The target is a putative Se/S carrier protein-like domain-containing protein from a Clostridiales bacterium, and the binder was a 94-residue helical minibinder.

Target sequence: MENIIAVFNNRSHTMQFASYLKRMGVRCKTINTPRELSVSCGISAIFPYANLKQAKFILDRYRFSSFVKFYLIYTNGVFKKYQPL

Starting binder: MTLEELFDEFEKAKDTDAEKAMEANVKIFDYLEENVGFTDEEFDEEAEKLYAKIEKEASSEEAAERYYNALEESPFSKFSIELARAIVEKVLAQ

A model of the two together, with the target as the first chain:
Amino acid sequence: MENIIAVFNNRSHTMQFASYLKRMGVRCKTINTPRELSVSCGISAIFPYANLKQAKFILDRYRFSSFVKFYLIYTNGVFKKYQPL
Amino acid sequence: MTLEELFDEFEKAKDTDAEKAMEANVKIFDYLEENVGFTDEEFDEEAEKLYAKIEKEASSEEAAERYYNALEESPFSKFSIELARAIVEKVLAQ
């Protein structure tokens, strides 16, 4: 079970992005940005890897200027890992 | 375009052209914001009702998991349209 985190530098953009994904039927949540990925915003969107196509569509459509990067989140034993996409 | 024309556009694309289906979905919710209006609370309330209905109607944990996996692969099918219609009904009944 793999999830994607979308990191933004602007909390409003994070919330807006998550809202657009929810409209497409994606179970998207907001979380505190992991310290490993901290960029001062503090809030990121998390959603299933299977929905990356929808997320990319939303980014292309709405052009969030504060978007930083997607990270793939997965576990390796007891550790979470973050792979930039 | 009318809302019904947008629903038709979505239905035509949902199984064959993911990009067109996503564009129709965006247009549907843009239409709702511009012509019907809804709050984030109203949206979240209706969305949670639909998720709860899906979970209640599932015949087993495996059946519920299969439904969510299909939704993740093609989330535009039932959920998006049912949510859009539920929002219209809720807002217009006020």
């Amino acid at each position: 079970m793999e999830n994607i985190i979308a990191v933004f530098n602007n909390r409003s953009h994070t919330m807006q992005f998550a809202s657009y994904l929810k409209r497409m039927g994606v179970r998207c949540k907001t979380i505190n940005t992991p310290r490993e990925l901290s960029v001062s915003c503090g809030i990121s969107a998390i959603f299933p890897y299977a929905n990356l196509k929808q997320a990319k569509f939303i980014l292309d459509r709405y052009r969030f200027s504060s978007f930083v990067k997607f990270y793939l989140i997965y576990t390796n034993g007891v550790f979470k890992k973050y792979q930039p996409l | 375009m009318t809302l019904e024309e947008l629903f038709d556009e979505f239905e035509k694309a949902k199984d064959t052209d993911a990009e067109k289906a996503m564009e129709a979905n965006v247009k549907i919710f843009d239409y709702l914001e511009e012509n019907v209006g809804f709050t984030d609370e109203e949206f979240d309330e209706e969305a949670e009702k639909l998720y709860a209905k899906i979970e209640k109607e599932a015949s087993s944990e495996e059946a519920a998991e299969r439904y969510y996996n299909a939704l993740e692969e093609s989330p535009f099918s039932k959920f998006s349209i049912e949510l859009a219609r539920a929002i219209v009904e809720k807002v217009l009944a006020q």

The site spanned two target helices, one carrying K22, R23 and M24 and the other K53, Q54, F57 and R61, plus loops around R27 and A50. It mixed basic side chains with hydrophobic ones. At the start, the binder's second helix laid M22, N25 and F29 against it, while binder E23, D30, E33, D44 and E55 formed salt bridges. Every structure and outcome here was computed, not measured.

The E61K/P75V mutant looked like neither a better nor a worse predicted binder than the starting design. Binder position 61 had no steady target contact either way. In a binder loop, valine gave up the proline's packing on target Q54, and binder E19 left target F57, so those contacts seemed dispensable.

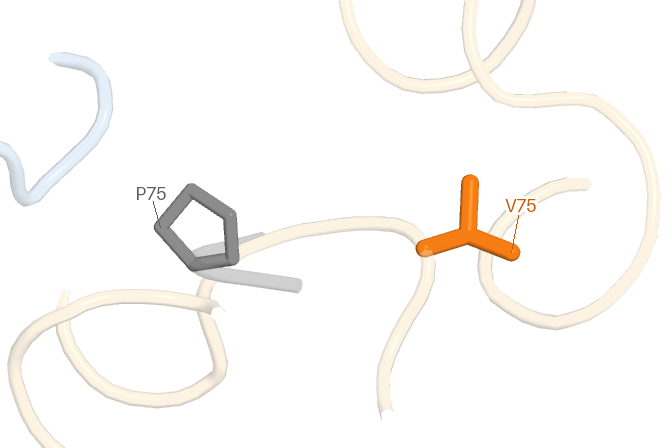
P75V with the old binder overlaid on the new pose, old side chain gray and new orange; target residues, blue in other close-ups, are too distant to be drawn. Throughout, dashed lines are the polar contacts of just the one model drawn; some don't hold up in repeat predictions, and the text doesn't count them.

With N25S/V26A, predicted binding was impaired. Binder N25 had hydrogen-bonded to the backbone of target R23 and packed on target M24, and the shorter serine hardly reached either. The neighboring alanine gained packing on target F57 and R61, which pointed to the serine as the likelier problem.

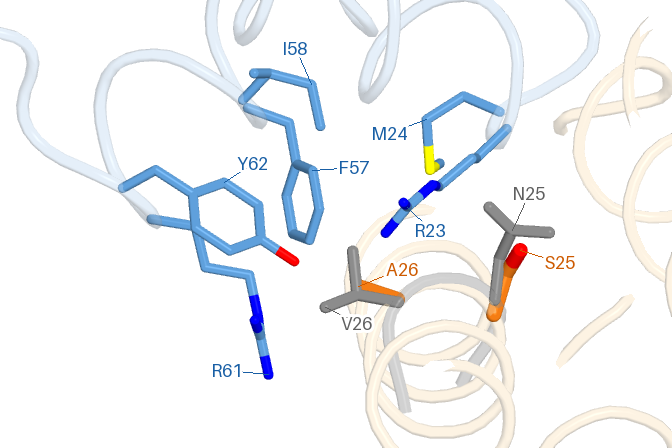
N25S/V26A with target R23, M24, F57, I58, R61 and Y62.

In the Y51R/E72S mutant, the modelled interaction was roughly preserved. Binder Y51, in the third helix, had packed on target R27, and arginine put a like charge there instead, surprisingly without a net cost. Binder loop position 72 only grazed the target before and after.

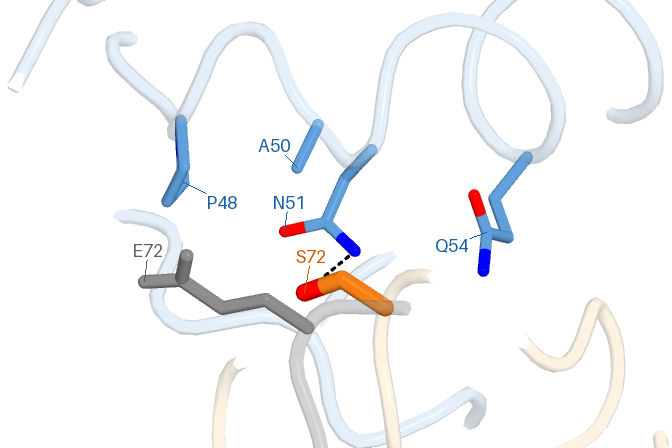
E72S with target P48, A50, N51 and Q54.

I'd call N25H/S80G a big loser for predicted binding. Histidine kept both of the asparagine's contacts. Glycine, in the fifth helix, lost the serine's hydrogen bond to the backbone of target R23, and binder D44 lost its salt bridge to target K22. The blame could not be divided between the substitutions.

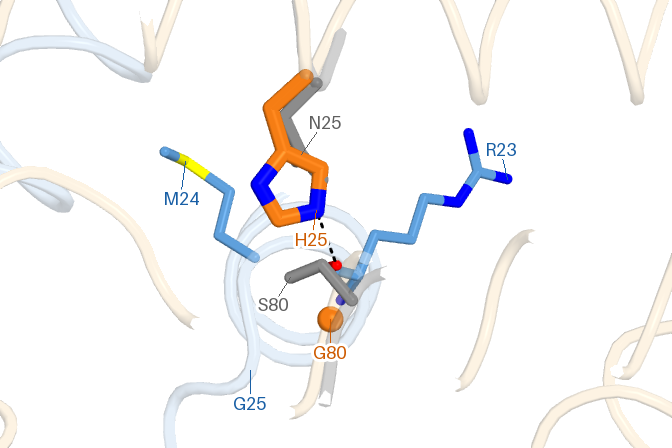
N25H/S80G with target R23, M24 and G25.

The A47R/A70P mutant looked like a better binder in the model and became the current lead. Neither alanine had made steady contact. Now the third-helix arginine packed on target K22, despite their like charges, and the loop proline packed on target A50.

The salt bridges also rearranged: binder D40 paired with target R23 and binder E65 with target R27, while binder D44 let go of target K22. Binder P75 gained a backbone hydrogen bond to target Q54, and binder N25 lost its hydrogen bond. I suspect the gain came from this broader reseating.

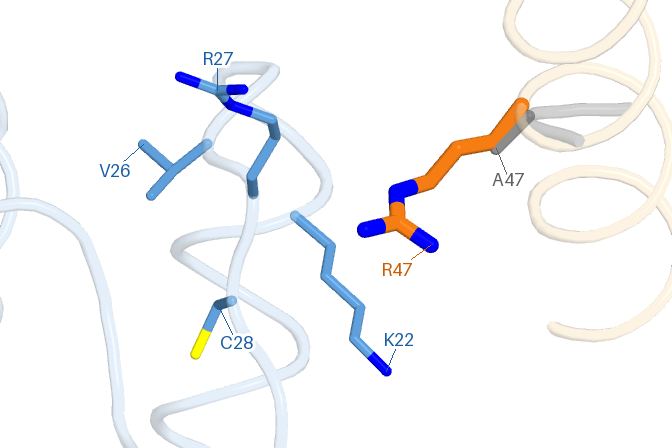
A47R with target K22, V26, R27 and C28.

Adding V26M/P75V to that lead impaired predicted binding. Binder V26 had packed on target R61, whereas the longer methionine reached target Y20, M24 and Y62. Binder V75 kept the backbone hydrogen bond and packed on target K53 and Q54. The added contacts did not explain the decline.

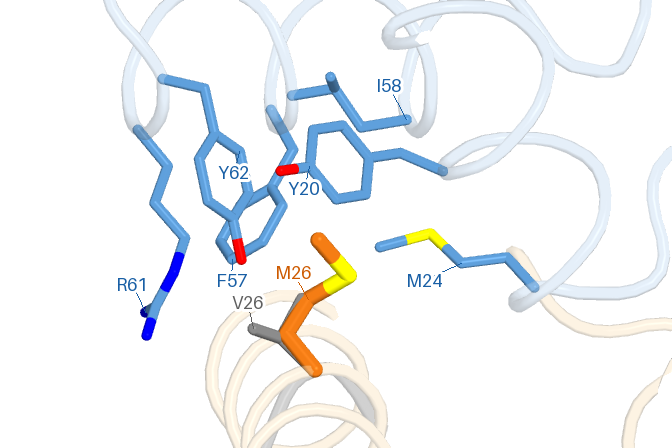
V26M with target Y20, M24, F57, I58, R61 and Y62.

In the D30E/N69L/P75V mutant, the computed interaction was strengthened, making it the current lead. The longer acid at binder position 30 kept the salt bridge to target R61, and binder E23 gained packing on that arginine. Loop position 69 still only brushed target R27. Binder V75 again lay against target K53 and Q54, whose aliphatic stems suit a small hydrophobic partner. Still, P75V had now appeared in neutral, worse and better mutants, so I couldn't credit it alone.

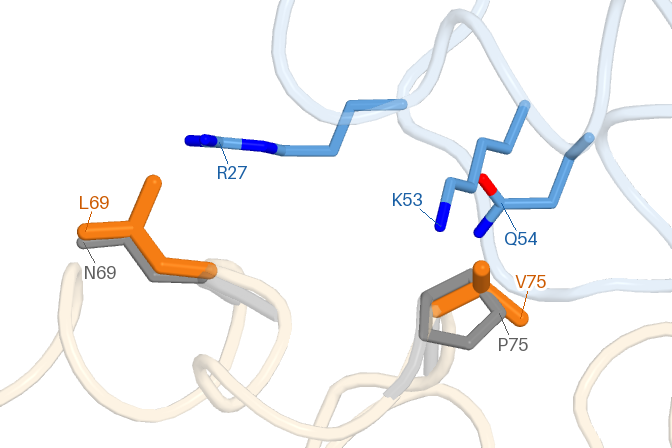
P75V and N69L with target R27, K53 and Q54.

I'd call V26M/D44E/I81V a loser for predicted binding. Binder E44 reached target K22 for a salt bridge, and position 81 stayed out of contact. The methionine lay among target Y20, M24, R61 and Y62, but binder E23 lost its packing on target R61, perhaps because the bulkier neighbor disturbed the fit.

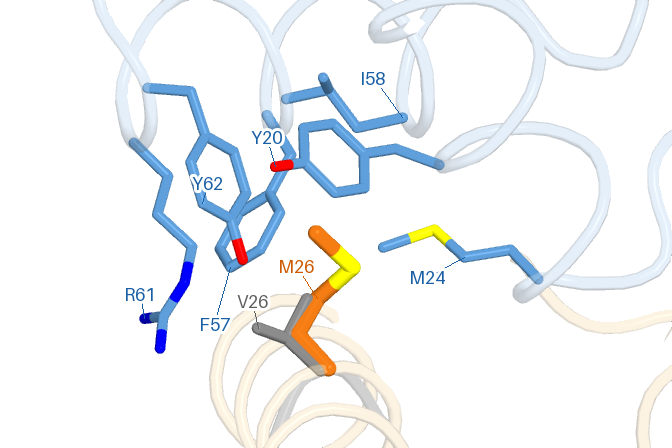
V26M in the triple mutant, with target Y20, M24, F57, I58, R61 and Y62.

The V26M/F43V mutant looked like a worse predicted binder than the current lead. Binder F43, in the third helix, had covered target K22 and R23, and valine was too small to do so. The methionine made the same contacts as before. All three V26M mutants had fallen behind, suggesting a poor fit, though it was never tested alone.

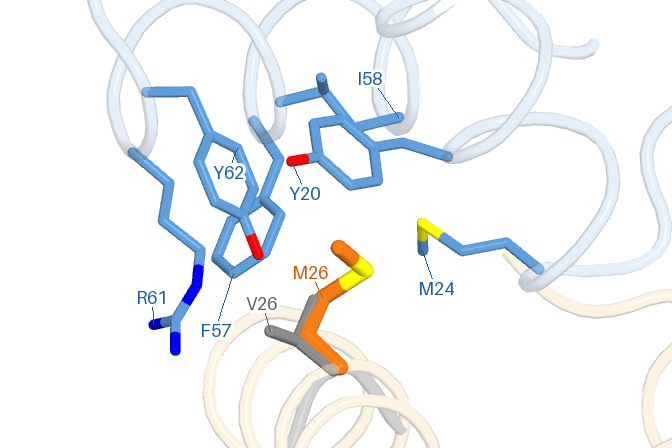
V26M in the F43V mutant, with target Y20, M24, F57, I58, R61 and Y62.

What followed from A24L/R47A was a large impairment of predicted binding. Binder position 24 made no steady contact either way. Removing the arginine removed its packing on target K22, and the salt bridges reverted: binder D40 and E65 disengaged, while binder D44 and E55 paired up as at the start. That supported a role for binder R47 in setting the arrangement, though the leucine could also have hurt.

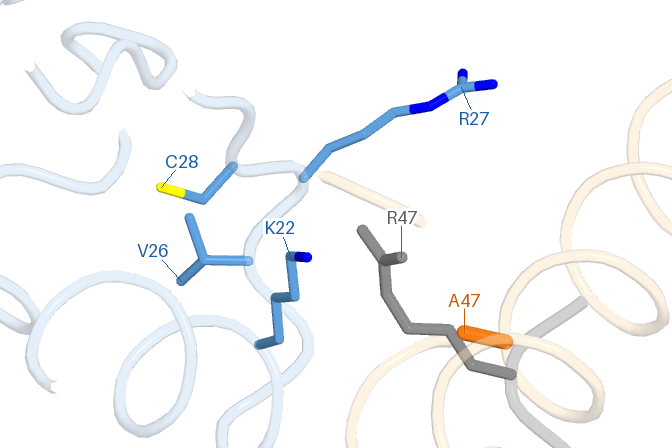
R47A with target K22, V26, R27 and C28.

In the F43Y/E65D/F76H mutant, the modelled interaction was greatly weakened. Tyrosine kept the packing on target R23 but not K22. The shorter aspartate, in the fourth helix, no longer bridged to target R27. Histidine in the loop lost a glancing contact with target M24, and binder N25 stopped packing there too. Any of these losses could have mattered.

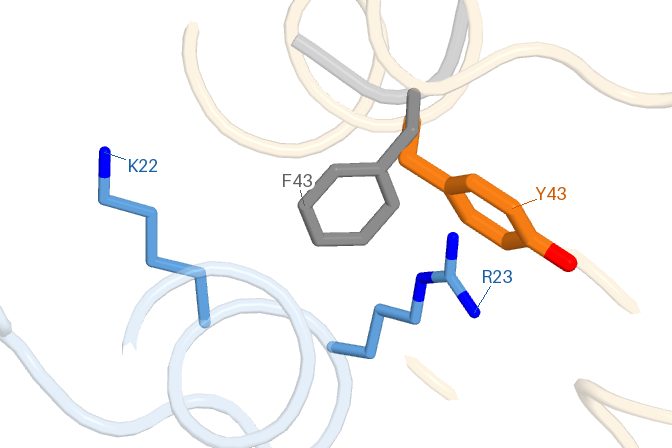
F43Y with target K22 and R23.

I'd call Y68V/P70F/L83V a heavy loser for predicted binding. Binder Y68 had packed on target R27, a natural pairing of an aromatic ring with arginine, and binder P70 on target A50. Neither replacement kept steady contact, and position 83 lost its faint touch on target K22 and G25. The pose shifted, taking binder R47 off target K22.

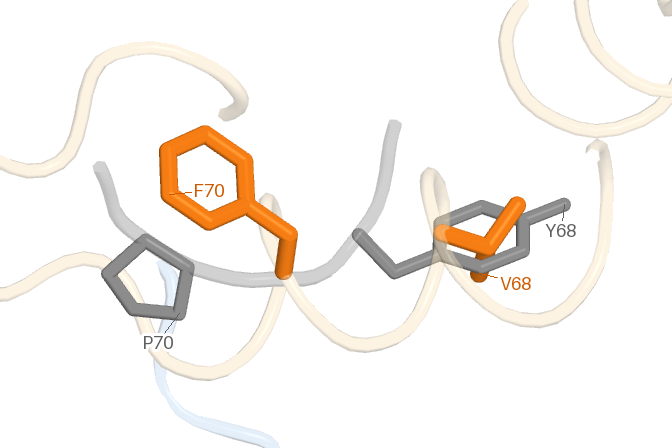
P70F and Y68V with the old binder overlaid on the new pose, and no target residue near enough to draw.

The N25G/D40E mutant looked like a far worse binder in the prediction. Binder N25 had packed on target M24 and binder D40 had bridged to target R23, but the mutant could not be placed reliably, so its contacts were unknown. Glycine offers no side chain for packing and may also have loosened the second helix.

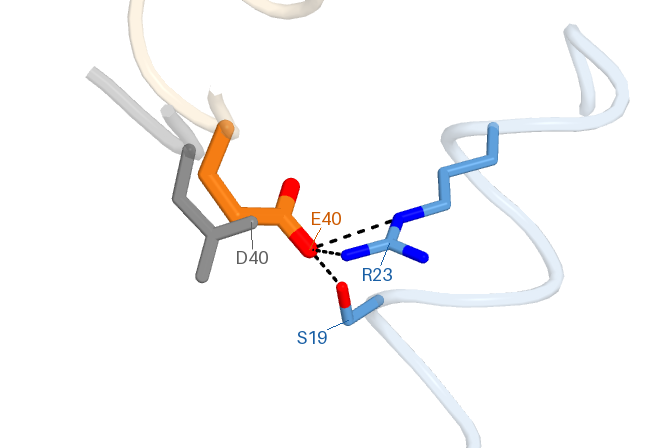
D40E with target S19 and R23.

With D40E/S80R, predicted binding was severely impaired. The glutamate kept the bridge to target R23 and added a hydrogen bond to target S19. Binder S80 had been hydrogen-bonded to the backbone of target M24, and arginine packed on that residue instead. Binder E65 lost target R27 and binder V75 lost target K53. A bulky cation may have fitted badly on this basic surface, although D40E had also been in the previous mutant.

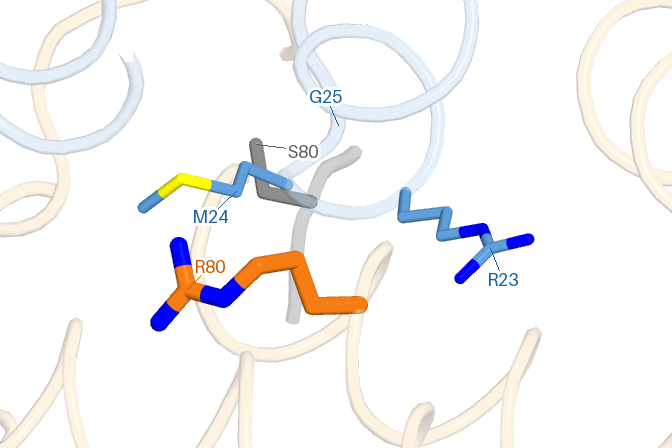
S80R with target R23, M24 and G25.

In the N25F/F29W mutant, the computed interaction was weakened. Phenylalanine still packed on target M24, and tryptophan kept the packing on target R23 while adding a hydrogen bond to its backbone. Binder E23 lost its packing on target R61, but the contacts gave no clear explanation.

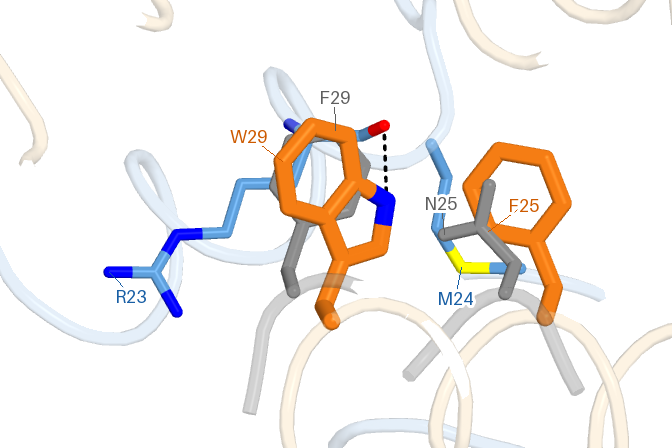
N25F/F29W with target R23 and M24.

I'd call K27Q/S80G a winner for predicted binding, and it became the current lead. Binder position 27 made no steady contact, though the substitution removed a positive charge from a binder facing a basic site. Glycine gave up the hydrogen bond to target M24's backbone, yet binder N25 regained its bond to target R23's backbone, binder V26 packed on target Y62, and binder F76 on target M24. Closer seating was a plausible reason. Since S80G had also been in a far worse mutant, either its effect depended on context or N25H had done that damage.

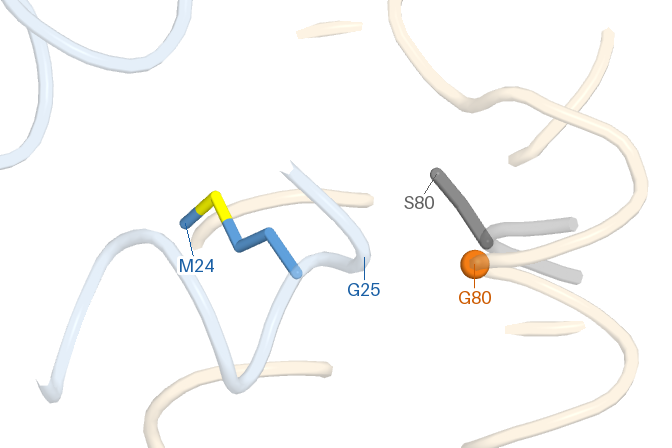
S80G with target M24 and G25.

The E23K/Y68H/L69R mutant looked like a much worse predicted binder than the current lead. Charge reversal at binder position 23 removed both the salt bridge and the packing with target R61. Neither histidine nor arginine held steady contact with target R27, and the salt bridges from binder D40 and E65 disappeared. Adding two positive charges probably worked against this site.

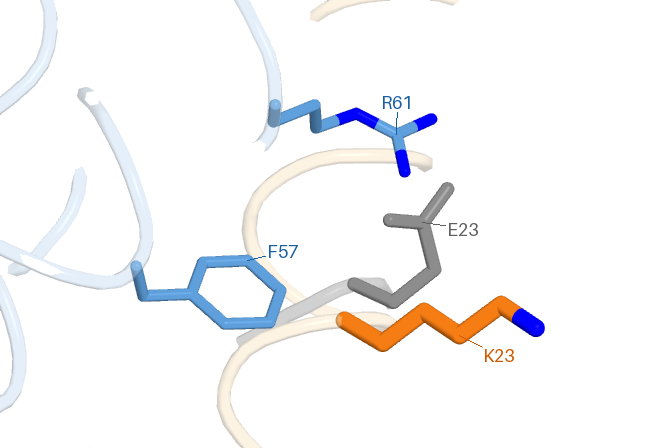
E23K with target F57 and R61.

The best design overall was therefore the K27Q/S80G mutant, carrying K27Q/D30E/A47R/N69L/A70P/P75V/S80G relative to the start. It was predicted to bind far better than the starting design, with a confidently modelled interface.

Final binder: MTLEELFDEFEKAKDTDAEKAMEANVQIFEYLEENVGFTDEEFDEEREKLYAKIEKEASSEEAAERYYLPLEESVFSKFGIELARAIVEKVLAQ

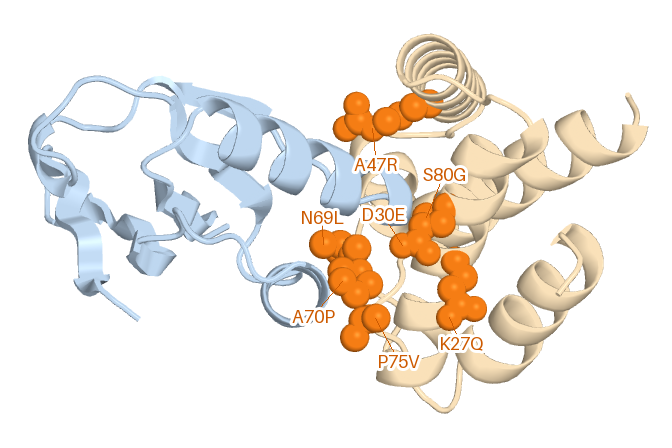
The final complex, with the target pale blue, the binder pale orange and side chains that differ from the start as orange spheres.

For this target, the predictions favored acids facing its arginines: binder E23 and E30 for target R61, binder E33 and D40 for target R23, and binder E65 for target R27. They also favored aromatic rings against the basic side chains, with binder F29 and F43 on target R23 and K22, and binder Y68 on target R27. Binder R47 was the notable cation, packing on target K22 despite the charge.

Around target M24, the favored design used binder M22 and F76 for hydrophobic packing, asparagine at 25 for a backbone hydrogen bond, valine at 26 and a tiny residue at 80. Binder F79 covered target G25, and the compact binder P70 and V75 met target A50 and the K53/Q54 pair.

Because substitutions always came in groups, the warnings are inferences. The predictions argued against replacing binder N25, F43, R47 or Y68, putting methionine at 26, changing the acid's length at 40 or 65, and placing positive charge at 23 or 80.